Target, the protein component of ribonuclease P from Campylobacterales: MITLKSKKDFDIVYKSPKKWHNPYFILFFKENLKSSRIGFCVSKKVGNAVCRNFVKRRLRNLYRNSMSNLISGDMVLLAKSGLDKAPYSTLQSSYNHALMRLKLLQTG

Starting binder, a nanobody of 116 residues: QLQLVESGGGLVQAGGSMRLSCAASGSISNKYMGWHRQAPGKQRELVAAIRNTITAYDDSVKGRFTISRDNTKNTVYLQMNSLKVEDTAVYYCARRVGGGGNEFYWGQGTQVTVSS

Predicted structure:
């Protein structure tokens, strides 16, 4: 798992037209045939450091489990308040729906 | 099972041009297809990639090489112009198995030799 590191890298992904909102997070995606990277954005509005680390871990698991099925590119997951309280199965379903709507899954 | 067959390699003088072809045994529509190369004593490296209309190039070949495809022939091409001695390598056609990962189906490779 390779992560986005610079503000410039995040800004490039944020400008992509491929974005999807749900109650728990915003998914941004920029296709990149050279590599695939992930960025997690968890602001202080989400909670204290313990809560933010928990939220980040949940988003990391969603991405990790999908990596082999994604098209190549850079993703940003922007957490919303309340993500920490949702059942994981609900997060998984919301994540899968976003992947489907943005056509981020490989076919065939 | 998927087969990838490269053709078009050979010997060329520096400054010259060459076109590689990769025929796939199945559909390439929506698939990552790419050209990688391996020079003697070096690791295999990405040269160019294509998925539908989106392309990417290694910095060392930008402006000189062009990847393209013909989905009706299930064929990917690499047009190589302004060839340099450092472009000498075995060129491999590749199809990515998964997203983001480095697992690929590979062809057998075609030798490209650029003489000064």
């Amino acid at each position: 798992m390779i992560t986005l590191k610079s503000k410039k890298d995040f800004d490039i992904v944020y400008k992509s037209p491929k974005k999807w909102h749900n109650p728990y997070f915003i998914l941004f995606f920029k296709e990149n045939l050279k590599s695939s990277r992930i960025g997690f954005c968890v602001s202080k509005k989400v909670g204290n450091a313990v809560c933010r680390n928990f939220v980040k871990r949940r988003l990391r698991n969603l991405y990790r489990n999908s990596m082999s099925n994604l098209i190549s590119g850079d993703m940003v997951l922007l957490a919303k308040s309340g993500l920490d309280k949702a059942p994981y199965s609900t997060l998984q379903s919301s994540y899968n729906h976003a992947l489907m709507r943005l056509k981020l899954l490989q076919t065939g | 099972q998927l087969q990838l067959v490269e053709s078009g390699g050979g010997l060329v003088q520096a400054g010259g041009s060459m076109r590689l072809s990769c025929a796939a045994s199945g559909s390439i529509s929506n698939k990552y297809m790419g050209w990688h190369r391996q020079a003697p004593g070096k690791q295999r490296e990405l040269v160019a990639a294509i998925r539908n209309t989106i392309t990417a190039y290694d910095d060392s070949v930008k402006g000189r090489f062009t990847i393209s495809r013909d989905n009706t022939k299930n064929t990917v091409y690499l047009q190589m112009n302004s060839l340099k001695v450092e472009d000498t390598a075995v060129y491999y056609c590749a199809r990515r198995v998964g997203g983001g990962g480095n697992e690929f189906y590979w062809g057998q490779g075609t030798q490209v030799t650029v003489s000064s």

The site combined a strand residue of the target, Glu31, with loops carrying Leu33 and Lys34, Ser68 to Ser72, and the C-terminal residues Gln106 to Gly108. In the starting complex, the binder's Tyr32, Ala49, Ile54 and Ala56 gathered around target Leu33, and its Arg51 formed a salt bridge with target Glu31. Both chains are numbered sequentially, without an antibody numbering scheme.

All structures and binding outcomes described here were predicted by a structure prediction model, and none was measured experimentally. Each mutant was made from, and compared with, the best design so far, called the template.

## Mutant 1: Lys31→Tyr

With Lys31→Tyr in CDR1, the binder scored about level with the template. The lysine had hydrogen-bonded to the backbone of target Thr107 and Gly108, whereas the tyrosine lay against Gln106 and Gly108. Hydrogen bonds appeared from binder Asn30 to target Gln106 and from binder Arg96 to target Ser72. Gains and losses apparently balanced, and the change was not kept.

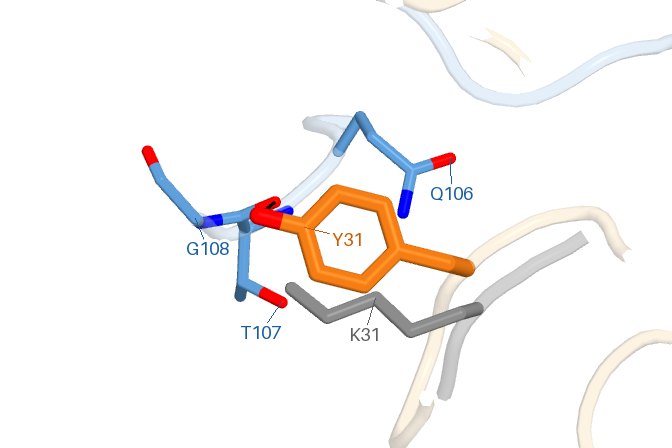
Lys31→Tyr beside target Gln106, Thr107 and Gly108, with the old side chain gray, the new one orange and target residues blue. The close-ups each come from a single predicted structure, whose polar contacts are dashed; the text goes by what most predictions agree on, which may be fewer bonds.

## Mutant 2: Tyr32→Gln and Tyr57→Phe

Together, Tyr32→Gln in CDR1 and Tyr57→Phe in CDR2 were predicted to stabilize the complex greatly, and the mutant became the template. Gln32 preserved the packing against target Leu33 and added a hydrogen bond to its backbone, a natural partner for an amide. Phe57 retained the main-chain bond to target Lys34.

CDR3 also adjusted: Arg96 settled against target Ser72, and the backbones of Val97 and Gly99 bonded to target Gln106 and Ser36, respectively. Bonds from binder Lys31 to target Gly108 and binder Gly99 to target Ser68 were lost. The glutamine's new bond was a plausible contributor, but neither change was tested alone.

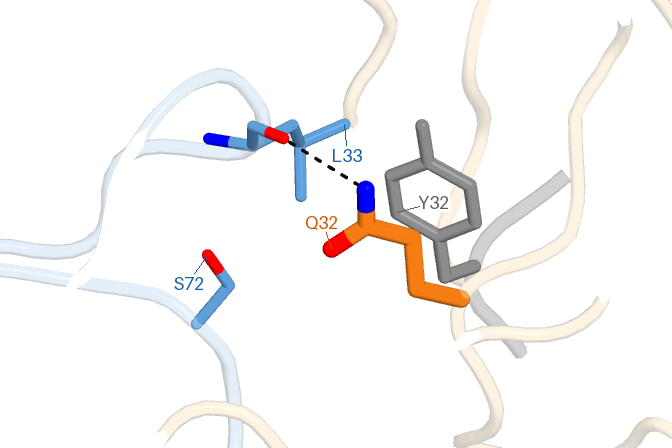
Tyr32→Gln with target Leu33 and Ser72.

## Mutant 3: Gln32→Tyr and Arg51→Trp

The combination of Gln32→Tyr and Arg51→Trp scored far below the template. It removed both the amide that bonded to target Leu33 and the CDR2 arginine that paired with target Glu31 and rested on Ile71. No reliable binding arrangement emerged, so the new contacts were unknown.

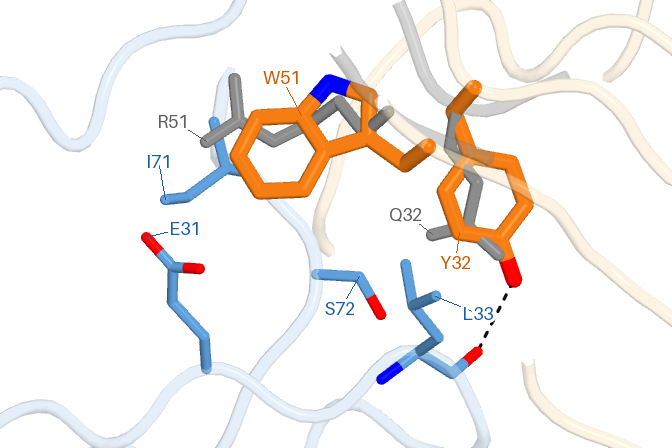
Arg51→Trp and Gln32→Tyr with target Glu31, Leu33, Ile71 and Ser72.

## Mutant 4: Arg51→Gln and Thr55→Val

Two CDR2 changes, Arg51→Gln and Thr55→Val, were predicted to destabilize the complex severely. The binder could not be placed with confidence. Thr55 had only grazed target Leu33, so the likelier cause was the loss of the salt bridge to target Glu31, which a neutral glutamine cannot form.

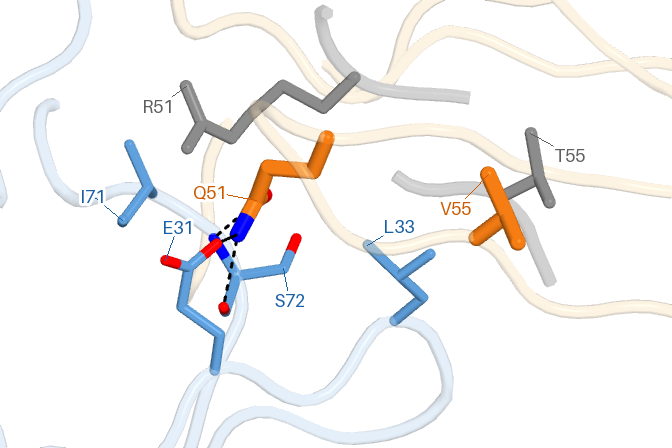
Arg51→Gln and Thr55→Val with target Glu31, Leu33, Ile71 and Ser72.

## Mutant 5: Ile54→Trp

On its own, Ile54→Trp in CDR2 scored far below the template. Isoleucine had fitted against target Glu31 and Leu33, and with tryptophan the docking became uncertain. The large, rigid indole probably could not fit a space suited to a compact aliphatic group.

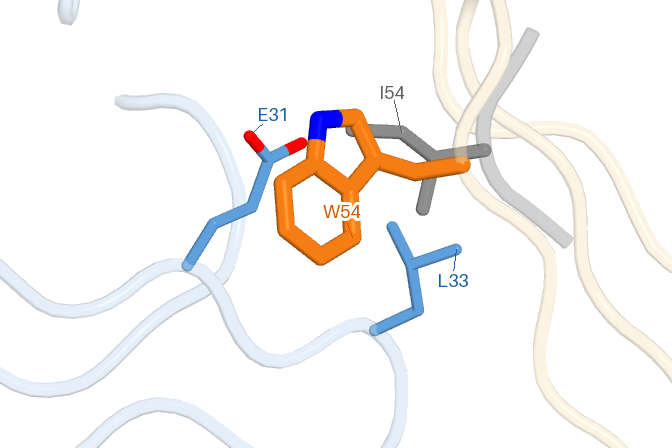
Ile54→Trp with target Glu31 and Leu33.

## Mutant 6: Ile50→Trp

The CDR2 change Ile50→Trp was predicted to destabilize the complex. Both side chains made only marginal contact with target Leu33. Binder Arg96 and Asn102 gained hydrogen bonds, and binder Lys62 no longer lay near the like charge of target Lys34. These seemingly favorable shifts did not explain the result.

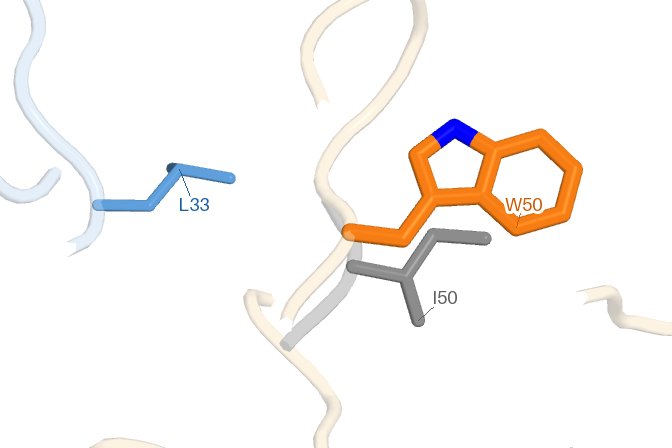
Ile50→Trp with target Leu33.

## Mutant 7: Lys31→Tyr

Made this time alongside Gln32 and Phe57, Lys31→Tyr scored above the template and was carried forward in the new one. In this background the lysine had merely brushed target Gln106 and Gly108, while the tyrosine packed against Gln106. The same change had been neutral in mutant 1, perhaps because the lysine there had hydrogen bonds to give up. The value of a substitution depends on what the outgoing residue was doing.

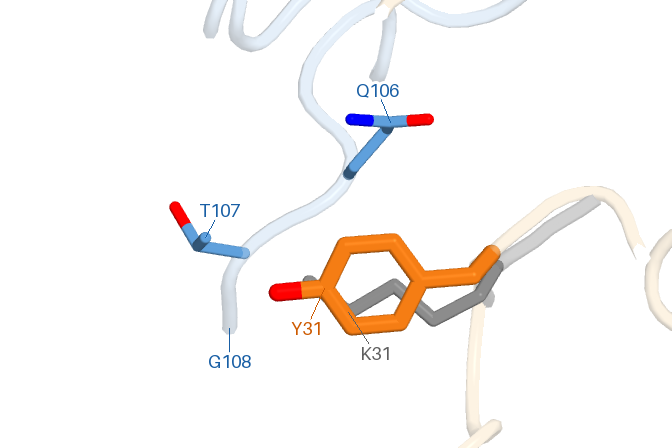
Lys31→Tyr with target Gln106, Thr107 and Gly108.

## Mutant 8: Ile54→Trp and Phe57→Ile

A large destabilization was predicted for Ile54→Trp with Phe57→Ile. The mutant had no dependable position on the target. Phe57 had bonded to target Lys34 through its backbone, which isoleucine could in principle also do. Tryptophan at 54 had been enough to cause such a fall in mutant 5, so little could be learned about Ile57.

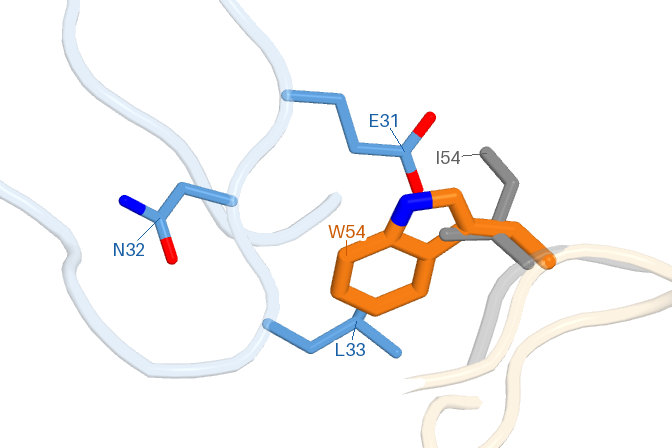
Ile54→Trp, laid onto the template's pose, with target Glu31, Asn32 and Leu33.

## Mutant 9: Gln32→Tyr and Gly98→Arg

Pairing Gln32→Tyr with Gly98→Arg in CDR3 gave a mutant that scored far below the template. Tyr32 still lay against target Leu33 but lacked the bond to its backbone. Where glycine had made only glancing contacts, Arg98 packed against target Ser68 and hydrogen-bonded to Asn69. Despite these and other gains, the contacts that binder Arg96, Val97 and Gly99 had acquired in mutant 2 disappeared. Either change could have disturbed the seating of CDR3.

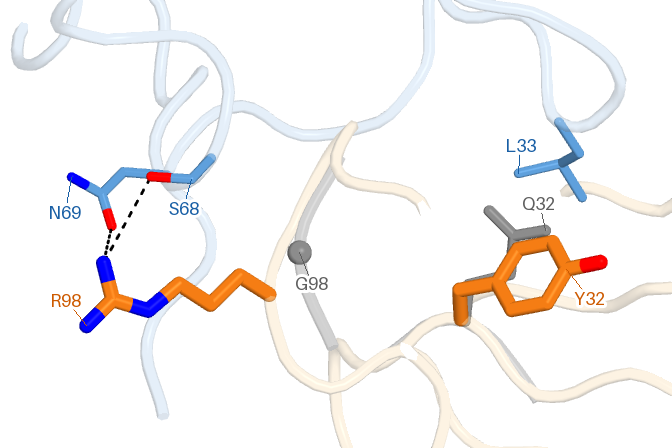
Gly98→Arg and Gln32→Tyr with target Leu33, Ser68 and Asn69, the old binder laid onto the new pose.

## Mutant 10: Ala56→Gly and Gly101→Asp

The mutant carrying Ala56→Gly in CDR2 and Gly101→Asp in CDR3 scored below the template. Alanine had packed against target Leu33 and Lys34, whereas glycine, lacking the methyl group, scarcely reached Leu33. Position 101 exchanged a faint contact with target Met67 for one with Met1. Some contacts formed elsewhere, but binder Gly99 and Gly100 lost their backbone bonds to target Ser36, Leu70 and Met67. Both reduced packing and an altered loop may have contributed.

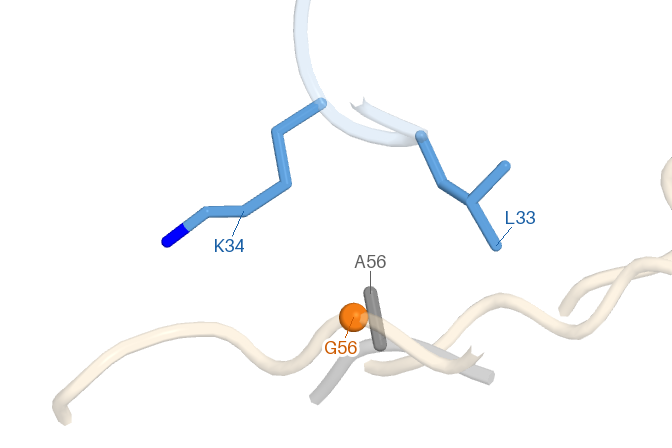
Ala56→Gly with target Leu33 and Lys34.

## Mutant 11: Arg51→His and Gly99→Trp

Arg51→His with Gly99→Trp was predicted to destabilize the complex greatly. No trustworthy docking was obtained. Histidine, shorter and mostly neutral, would be a poor partner for target Glu31. Tryptophan might also have crowded the place where the Gly99 backbone bonded to target Ser36 and Leu70, but the effects could not be separated.

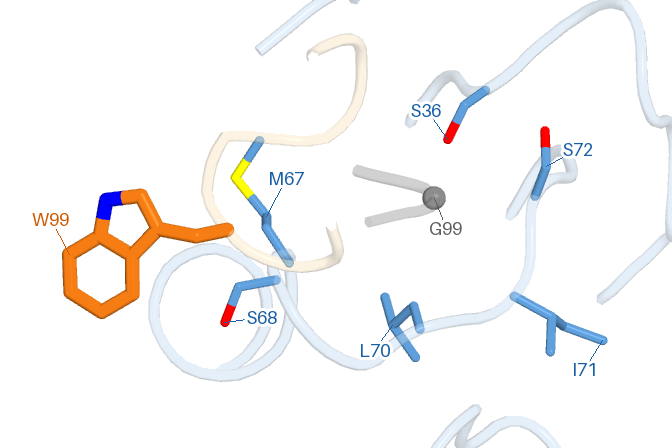
Gly99→Trp, laid onto the template's pose, with target Ser36, Met67, Ser68, Leu70, Ile71 and Ser72.

## Mutant 12: Arg51→Tyr

The single change Arg51→Tyr scored far below the template and left the binder's placement unresolved. An aromatic ring might replace arginine's packing against target Ile71, but it offers no positive charge to Glu31. Here the loss could be assigned to position 51 alone.

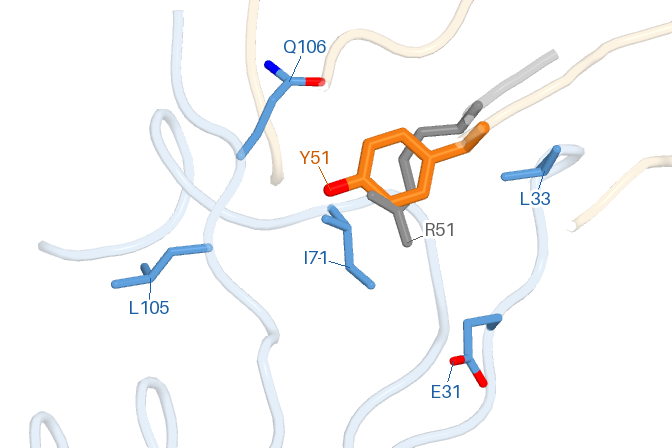
Arg51→Tyr with target Glu31, Leu33, Ile71, Leu105 and Gln106.

## Mutant 13: Gln32→Asn and Gly98→Glu

Combining Gln32→Asn and Gly98→Glu was predicted to destabilize the complex strongly. Asn32 kept both the packing and the hydrogen bond to target Leu33 and added a bond to Ser72, while Glu98 lay against target Ser68 and Gln106. Among other shifts, binder Arg96 lost its packing against target Ser72, and binder Val97 its bond to target Gln106. The same losses in mutant 9 suggested that CDR3 needed a small, flexible residue at 98, although both mutants also altered position 32.

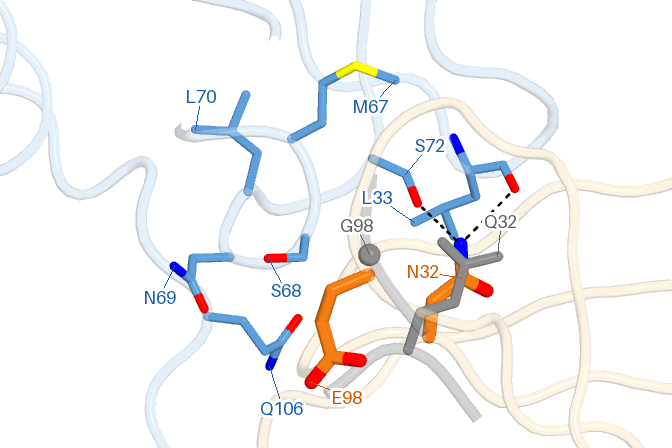
Gly98→Glu and Gln32→Asn with target Leu33, Met67 to Leu70, Ser72 and Gln106.

## Mutant 14: Gln32→Tyr and Arg51→Leu

With Gln32→Tyr and Arg51→Leu, the binder scored far below the template. As in mutant 3, the side chains that bonded to target Leu33 and Glu31 were removed together, and the modelled complex was too uncertain to reveal any replacement contacts.

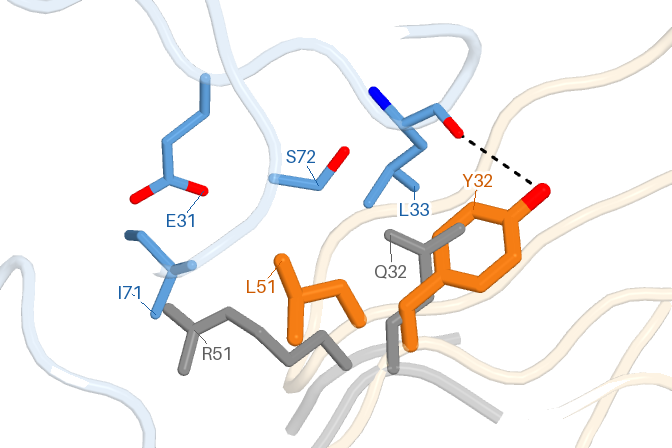
Arg51→Leu and Gln32→Tyr with target Glu31, Leu33, Ile71 and Ser72.

## Mutant 15: Arg51→Leu

Arg51→Leu alone was predicted to destabilize the complex severely. Even with Gln32 present, no credible binding geometry was found. Leucine is chemically suited to target Ile71 but cannot pair with Glu31, which again implied that arginine's charge and reach mattered.

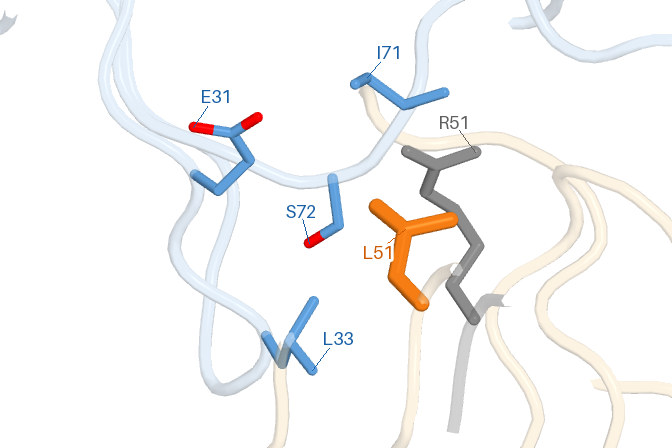
Arg51→Leu with target Glu31, Leu33, Ile71 and Ser72.

## Mutant 16: Arg96→Thr

In CDR3, Arg96→Thr scored below the template. Arginine had rested against target Ser72, whereas threonine only skimmed target Gln106. The short, branched side chain presumably could not span the gap, though the penalty was smaller than for replacing Arg51.

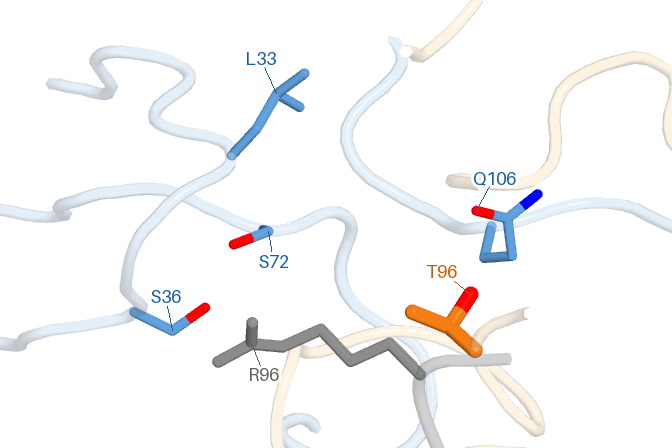
Arg96→Thr with target Leu33, Ser36, Ser72 and Gln106.

## The resulting design

The best design was mutant 7, which carried Lys31→Tyr, Tyr32→Gln and Tyr57→Phe. It scored far above the starting binder, and its interface was predicted with moderate confidence.

Final sequence: QLQLVESGGGLVQAGGSMRLSCAASGSISNYQMGWHRQAPGKQRELVAAIRNTITAFDDSVKGRFTISRDNTKNTVYLQMNSLKVEDTAVYYCARRVGGGGNEFYWGQGTQVTVSS

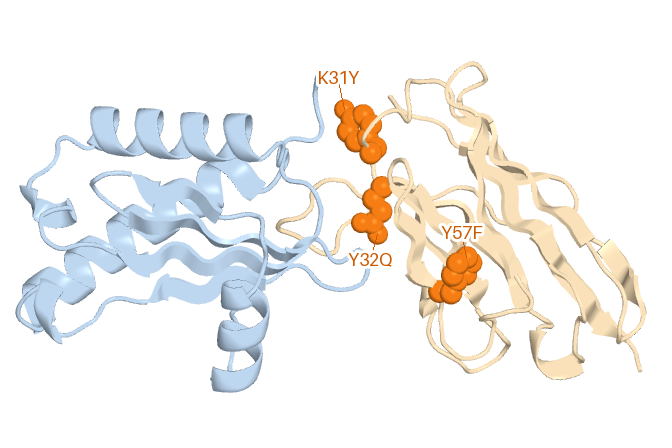
The whole final complex, with the target pale blue, the binder pale orange and the side chains that differ from the start as orange spheres.

The predictions favored, most clearly, arginine at binder position 51, paired with target Glu31 and lying against Ile71. Around target Leu33 they favored compact nonpolar side chains, the binder's Ile54 and probably Ala56, along with a glutamine at 32 that could bond to the target backbone. That glutamine's benefit was seen only together with Phe57. In this background, tyrosine at 31 suited target Gln106, and the long Arg96 was preferred to threonine beside target Ser72.

The rest of the CDR3 interface relied on backbone hydrogen bonds, and the predictions leaned toward keeping its glycines at 98, 99 and 101, although each was changed only in a double mutant. They disfavored uncharged replacements for Arg51, tryptophan at 50 or 54, and changes that added side-chain contacts at the expense of the CDR3 backbone bonds.